# Fitting a nanobody to a strand and helix of alanine–tRNA ligase

An exposed β-strand offers backbone hydrogen bonds, while a neighbouring helix that mixes nonpolar and charged residues must be matched by side chains. Meeting both demands at once was the problem posed by this site on alanine–tRNA ligase from *Acinetobacter baumannii*.

Target segment: MIVLAGVEGDKVSLLASVASQYTANLKAGDIIKHLATELGGKGGGKPDLAQGGAPLNEKFGQVMAALPAWLEQK

Starting nanobody: QVQLVESGGGLVQAGGSLRLSCAASGSTSNIDRMGWYRQAPGKQRELVAVIRSDGSTRYADSVEGRSTISSDNAKNTVYLQLSSLKPEDTAVYYCNALDVDRGRIFLMQEYWGQGTQVTVSS

Modelled complex:
Amino acid sequence: MIVLAGVEGDKVSLLASVASQYTANLKAGDIIKHLATELGGKGGGKPDLAQGGAPLNEKFGQVMAALPAWLEQK
Amino acid sequence: QVQLVESGGGLVQAGGSLRLSCAASGSTSNIDRMGWYRQAPGKQRELVAVIRSDGSTRYADSVEGRSTISSDNAKNTVYLQLSSLKPEDTAVYYCNALDVDRGRIFLMQEYWGQGTQVTVSS
């Protein structure tokens, strides 16, 4: 599993990848949907590859910092 | 880039004990947590135990009271001590690490070992 978040100006770009043998437990689309929802953006995709975007706002740091704990519960 | 190598698996009688080891190598300075998962035939992979970089731990209900996860930071190695083993503990045990780089780009990567077989006979 890989998750990328890049900041470009006032926008956040999101990418997630999950190897196909692990997608039964964790889907890339679910990761991106979670992050986009928390950040006020949109995104989604396939179980193995998803992308999204959001505006950069004050929540970015805390949303990303909480991601490891969120993944642990999955 | 992180590489994980498990060892310590094998055949053990019910009621017995086993210590699994996972050695991490490569770029290990940003590891957020390490843990153990297991997968029995025909079942989904499940969490067994996690140890976080602050030393806190979490255990699955199925092994709580029968397992201890610990770390040796000098060796970049995580251990899972299993005791009071039952036939239902038979599975391949996988080491897992989560790396979190908060540089110019947020990058989180999950790494898996190849797994070590644990077989518990009655």
């Amino acid at each position: 599993m890989i998750v990328l978040a890049g900041v470009e100006g006032d926008k956040v770009s999101l990418l997630a990848s999950v190897a196909s043998q692990y997608t039964a437990n964790l889907k890339a689309g679910d990761i991106i949907k979670h992050l986009a929802t928390e950040l006020g953006g949109k995104g989604g995709g396939k179980p193995d590859l998803a992308q999204g975007g959001a505006p950069l706002n004050e929540k970015f740091g805390q949303v990303m910092a909480a991601l490891p704990a969120w993944l642990e519960q999955k | 880039q992180v590489q994980l190598v498990e060892s310590g698996g094998g055949l053990v009688q019910a009621g017995g004990s086993l210590r699994l080891s996972c050695a991490a190598s490569g770029s290990t300075s940003n590891i957020d947590r390490m843990g153990w998962y297991r997968q029995a035939p025909g079942k989904q992979r499940e969490l067994v135990a996690v140890i976080r970089s602050d030393g806190s731990t979490r255990y699955a209900d199925s092994v709580e009271g029968r397992s201890t996860i610990s770390s040796d930071n000098a060796k970049n190695t995580v251990y899972l001590q299993l005791s009071s083993l039952k036939p239902e503990d038979t599975a391949v045990y996988y080491c897992n690490a989560l790396d979190v780089d908060r540089g110019r780009i947020f990058l989180m990567q999950e790494y898996w070992g190849q797994g070590t077989q644990v077989t518990v006979s009655s």

All structures and binding outcomes here were computed, with no measurements behind them. Numbering runs sequentially along each chain and follows no antibody scheme.

In the starting model, the binder's CDR3 loop paired with the target strand at Met1, Val3 and Ala5, while arginines from CDR1 and CDR2 gathered around Glu72 on the target helix. Each variant was built on, and compared with, the best design so far, called the baseline.

## The helix glutamate and the target's termini

Applied to this binder, Arg58→Met in CDR2 was predicted to be detrimental to binding. Arginine had formed a salt bridge with target Glu72 and hydrogen-bonded to its backbone. Methionine only grazed that residue, and binder Val50 stopped resting against it too. These losses probably explained the setback, and the starting design remained the baseline.

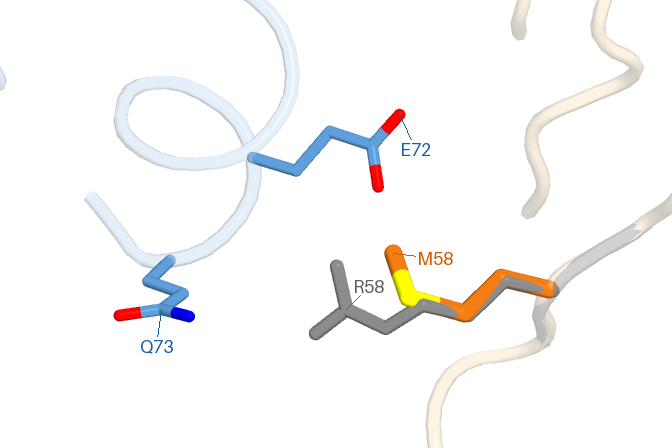
Arg58→Met is shown with the old side chain in gray, the new one in orange, and target Glu72 and Gln73 in blue. The close-ups each come from a single predicted structure, whose polar contacts are dashed; a bond that most other predictions lack is treated as absent in the text.

With Glu110→Arg in CDR3, predicted binding went up. Both residues lay against target Met1 and paired with its backbone, but arginine also hydrogen-bonded to the backbone of target Lys74. A positive hydrogen-bond donor plausibly suited the oxygens at this chain end better than an acid did.

Nearby, binder Tyr37 gained a hydrogen bond to the backbone of target Glu72, and binder Arg58 met target Gln73. Binder Met108 traded packing against target Val3 for Pro68, which lost its contact with binder Asp32 and its hydrogen bond from binder Arg33. The swap was carried forward.

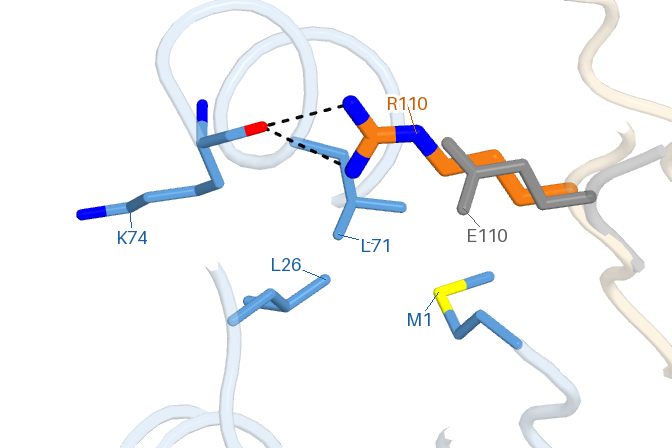
Glu110→Arg is shown with target Met1, Leu26, Leu71 and Lys74.

What Arg58→Val produced in the model was essentially unaltered binding. The short side chain gave up the salt bridge to target Glu72 and only skimmed it and Gln73. The bridge therefore seemed dispensable on this baseline, perhaps because Arg110 now helped hold the helix end. Arg58 stayed.

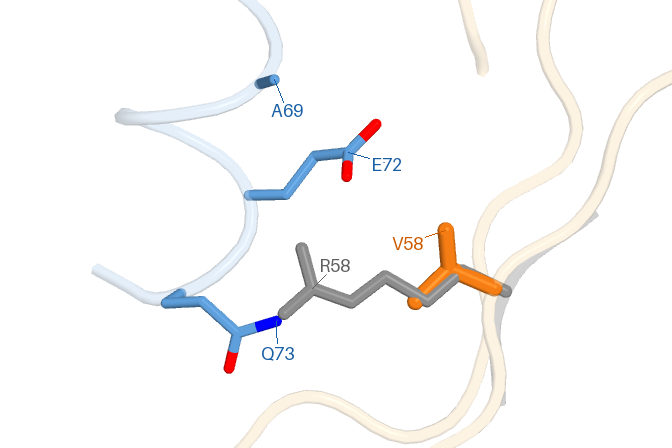
Arg58→Val appears beside target Ala69, Glu72 and Gln73.

## Beside the target strand

The Ile105→Glu variant, altered in CDR3, was expected to bind much as the baseline did. Isoleucine had only brushed target Leu4 and Ala5, and glutamate was similarly loose against these and Gly6. Such a peripheral position could probably leave a charge in water. The swap was not kept.

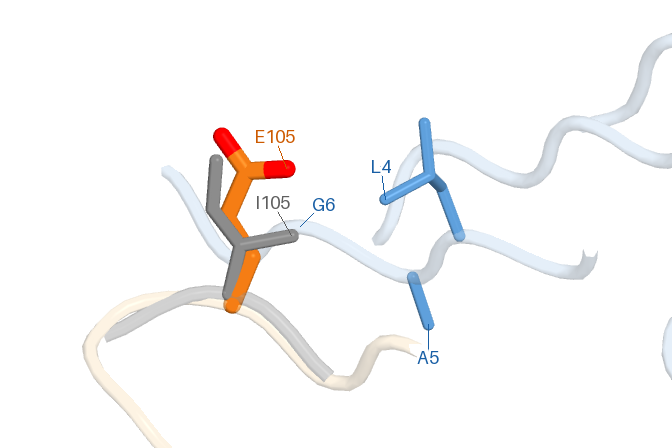
Ile105→Glu is drawn with target Leu4, Ala5 and Gly6.

Ile105→Phe was classed as neutral for predicted affinity. The larger ring did settle against target Leu4, but an added contact at the rim need not mean added affinity. The baseline retained Ile105.

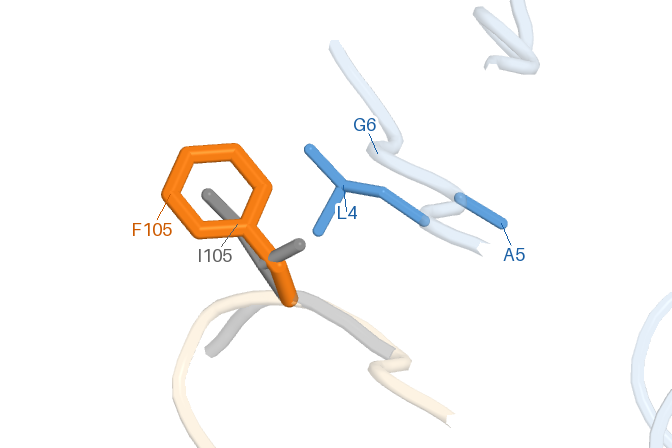
Ile105→Phe is shown alongside target Leu4, Ala5 and Gly6.

## Along the helix face

Arg58→Tyr probably left the binder holding the target about as tightly, by the prediction. Tyrosine lost the salt bridge to target Glu72 and scarcely reached Gln73, while binder Leu47 came to rest against that glutamate. Like valine, it suggested that this baseline could manage without a charge here, and it was not adopted.

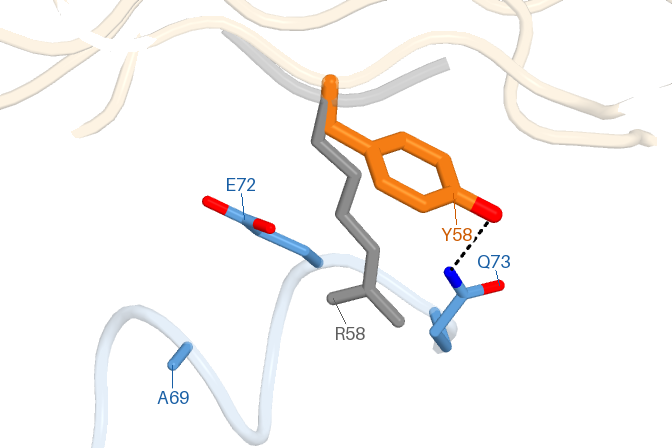
Arg58→Tyr appears with target Ala69, Glu72 and Gln73.

In CDR1, Asp32→Glu was predicted to harm binding. Aspartate had made only glancing contact with target Pro68, and the longer glutamate found no lasting partner on the target. So small a change in contacts did not explain the result. Asp32 was retained.

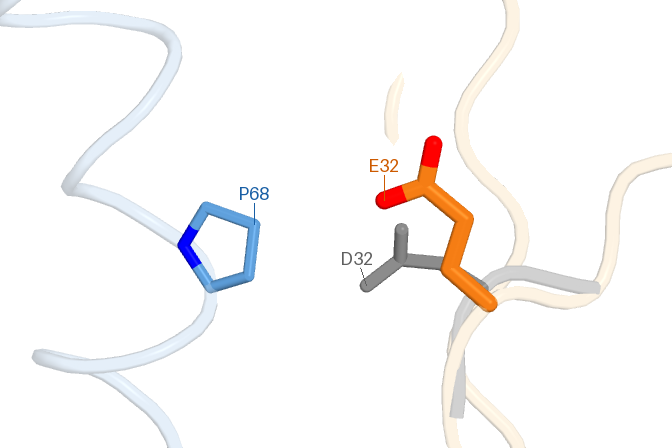
Asp32→Glu is drawn with target Pro68.

With Leu98→Phe in CDR3, computed binding stayed about level. Leucine had leaned on target Pro68, whereas phenylalanine leaned on target Leu71. One nonpolar contact apparently replaced another of similar worth, and the baseline stood.

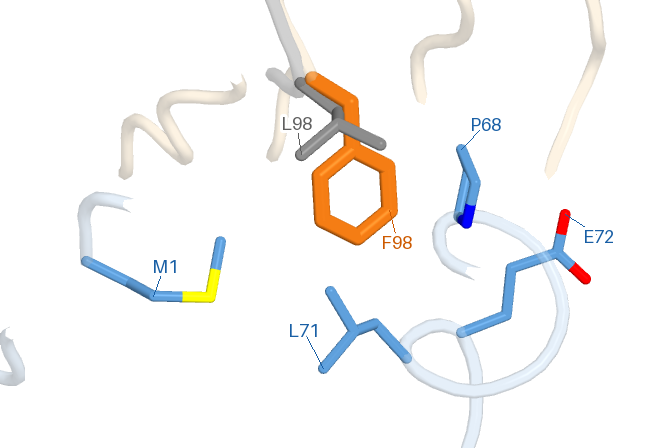
Leu98→Phe is shown among target Met1, Pro68, Leu71 and Glu72.

Arg102→Phe, also in CDR3, produced tighter predicted binding. Arginine had hardly reached target Ala65, but the ring lay against target Phe60 and Met64. Those nonpolar side chains probably favored an aromatic neighbour over a charged one. Binder Phe106 also gained contact with target Leu67, and binder Met108 recovered its packing against target Val3. This variant became the baseline.

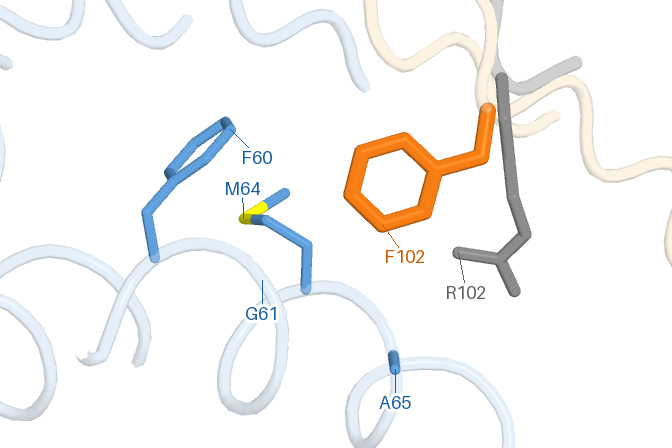
Arg102→Phe appears beside target Phe60, Gly61, Met64 and Ala65.

The Arg33→His variant in CDR1 was expected to bind less avidly than the baseline. Histidine still sat against target Pro68 and Glu72, but the salt bridge to the latter was gone, as suits a shorter, mostly uncharged side chain.

Binder Phe106 also lost target Leu67. New contacts from binder Asp32 to target Pro68, and from the backbone of binder Arg45 to target Asn25, did not compensate. The charge seemed to matter here, and Arg33 stayed.

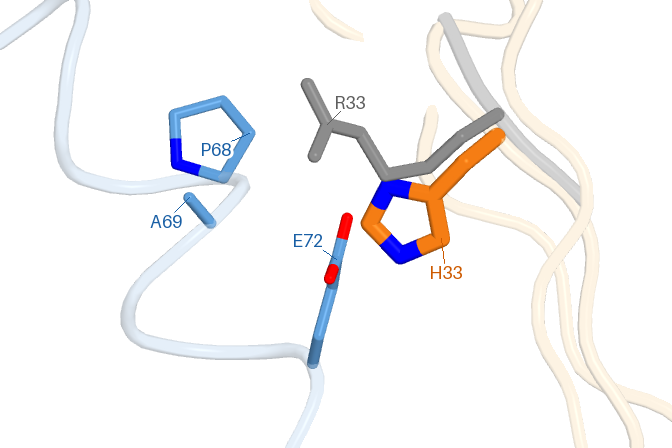
Arg33→His is drawn with target Pro68, Ala69 and Glu72.

Val50→Ser in CDR2 was classed by the prediction as affinity-reducing. Serine exchanged valine's packing against target Glu72 for a hydrogen bond to it. Although binder Arg110 gained contact with target Leu71, binder Tyr37 lost its bond to the glutamate's backbone, and binder Arg45 and Arg58 lost packing against target Asn25 and Gln73, respectively. A new hydrogen bond must compete with water, and this one apparently could not repay the disturbed fit. The swap was dropped.

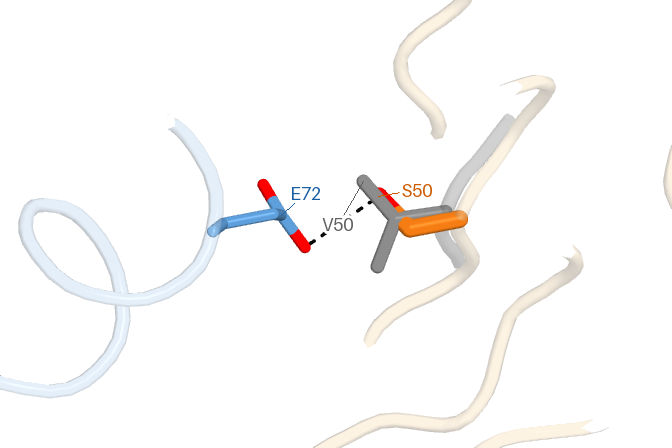
Val50→Ser is shown next to target Glu72.

## Where CDR3 meets strand and helix

By the model, Met108→Tyr probably left the binder gripping the target more tightly. Tyrosine preserved the backbone pairing with target Val3 and the packing against Val3, Leu67 and Pro68. It gave up target Met1 but reached target Met64, both resting against it and hydrogen-bonding to its backbone. A ring with a polar tip seemed well suited to this nonpolar surface with a backbone partner at its edge.

The neighbours adjusted: binder Phe106 traded target Leu67 for Phe60, binder Phe102 lost target Met64, and binder Gln109 eased away from target Ile2. Tyr108 joined the baseline.

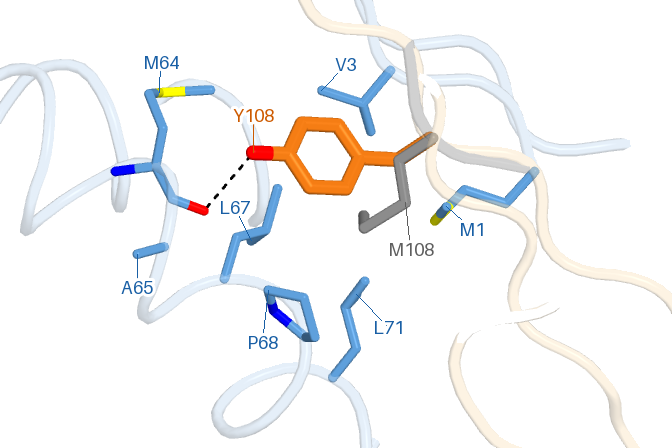
Met108→Tyr appears among target Met1, Val3, Met64, Leu67, Pro68 and Leu71.

Applied to this baseline, Phe106→Asp was predicted to be severely detrimental to binding. Phenylalanine had paired its backbone with target Ala5 while its ring covered target Phe60 and Met64. With aspartate, no reliable bound arrangement emerged, so its contacts could not be read. Replacing a large ring with a small charged group on a nonpolar patch was the likely cause. Phe106 stayed.

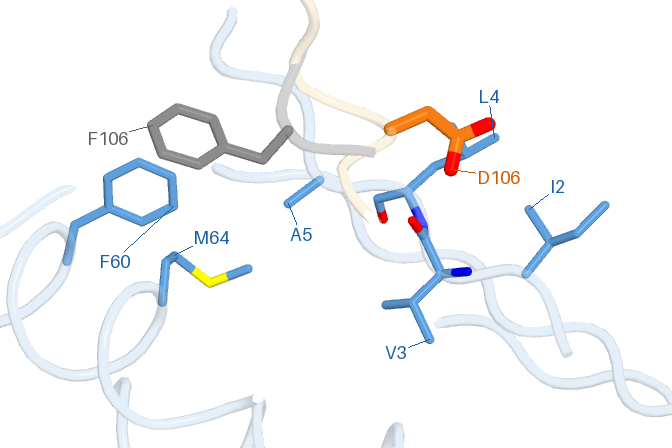
Phe106→Asp is laid onto the earlier design's pose, with target Ile2, Val3, Leu4, Ala5, Phe60 and Met64.

With Gln109→Glu, modelled binding stayed roughly put. Glutamine had lightly touched target Met1 and Ile2, and glutamate sat more firmly against Ile2. Its charge found no partner, which may explain the lack of benefit. The baseline was unchanged.

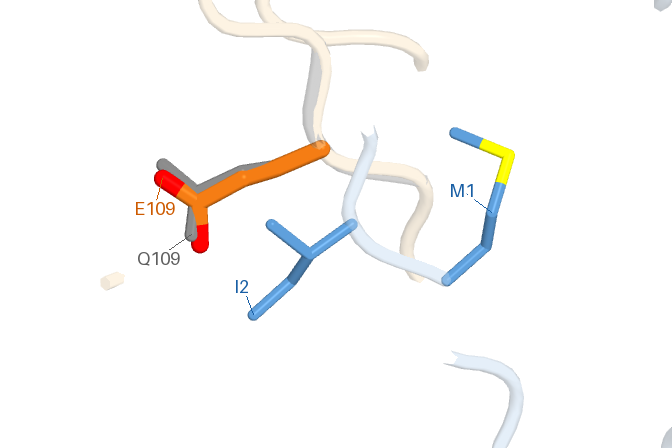
Gln109→Glu is drawn beside target Met1 and Ile2.

What Arg110→Val produced was weaker predicted binding. Valine kept the backbone pairing and packing with target Met1 but could not supply arginine's hydrogen bonds to the backbone of target Leu71 and Lys74. Binder Leu98 also lost contact with that leucine. Together with the original glutamate, this suggested that the position benefited from a long, positive donor. Arg110 was kept.

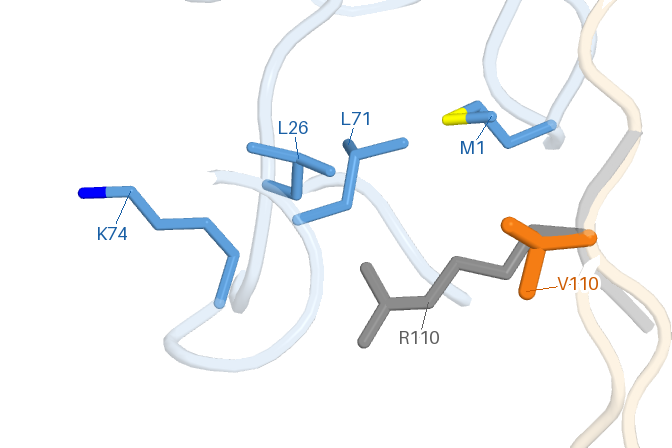
Arg110→Val is shown with target Met1, Leu26, Leu71 and Lys74.

The Leu107→Phe variant was expected to bind about as well as the baseline. Either side chain rested on target Leu4, and binder Gln109 regained its packing against target Ile2. Leucine apparently supplied enough nonpolar surface already, and it remained.

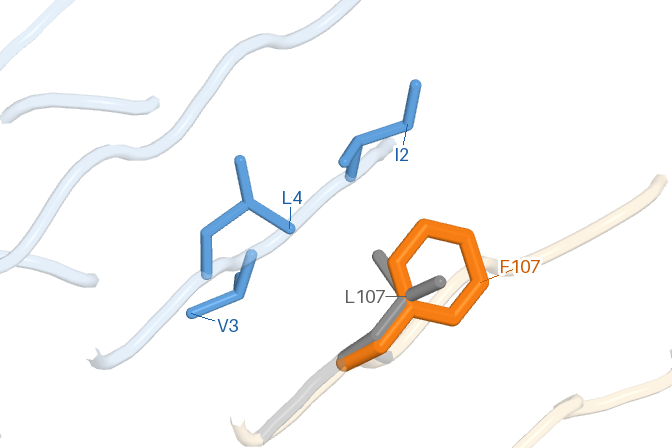
Leu107→Phe appears alongside target Ile2, Val3 and Leu4.

## The interface as a whole

The best design carried Arg102→Phe/Met108→Tyr/Glu110→Arg. It was predicted to be far better than the start, and its interface was modelled with confidence.

Final nanobody: QVQLVESGGGLVQAGGSLRLSCAASGSTSNIDRMGWYRQAPGKQRELVAVIRSDGSTRYADSVEGRSTISSDNAKNTVYLQLSSLKPEDTAVYYCNALDVDFGRIFLYQRYWGQGTQVTVSS

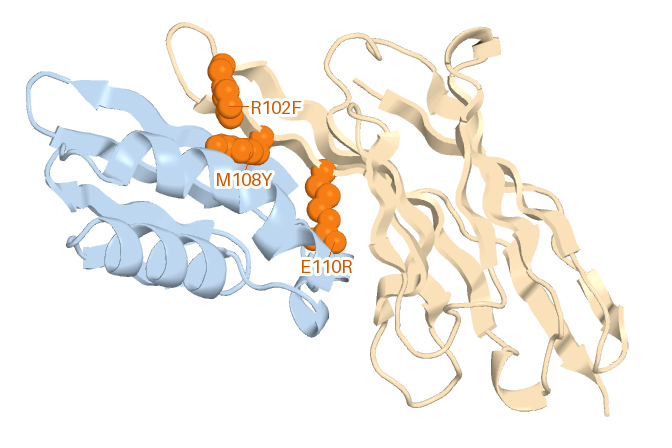
The final complex is shown with the target in pale blue, the binder in pale orange, and the side chains changed from the start as orange spheres.

The predictions favored a CDR3 whose backbone at positions 106, 108 and 110 paired with the target strand while its side chains reached the helix and chain end. That meant phenylalanine at 106 over target Phe60 and Met64, tyrosine at 108 for both packing and hydrogen bonding, and arginine at 110 for the backbone of target Leu71 and Lys74. Phenylalanine was also preferred to arginine at binder position 102, although its packing did not persist in the final model.

Around target Glu72, the predictions favored a binder with positive Arg33 and nonpolar Val50; its Tyr37 and Arg52 also engaged that residue but were never varied. Swaps at binder positions 98, 105, 107 and 109 made little difference, as did those at 58 once Arg110 was present. The changes to avoid were lengthening Asp32 to glutamate, making Val50 small and polar, giving up arginine at 33 or 110 and, above all, putting an acid in place of Phe106.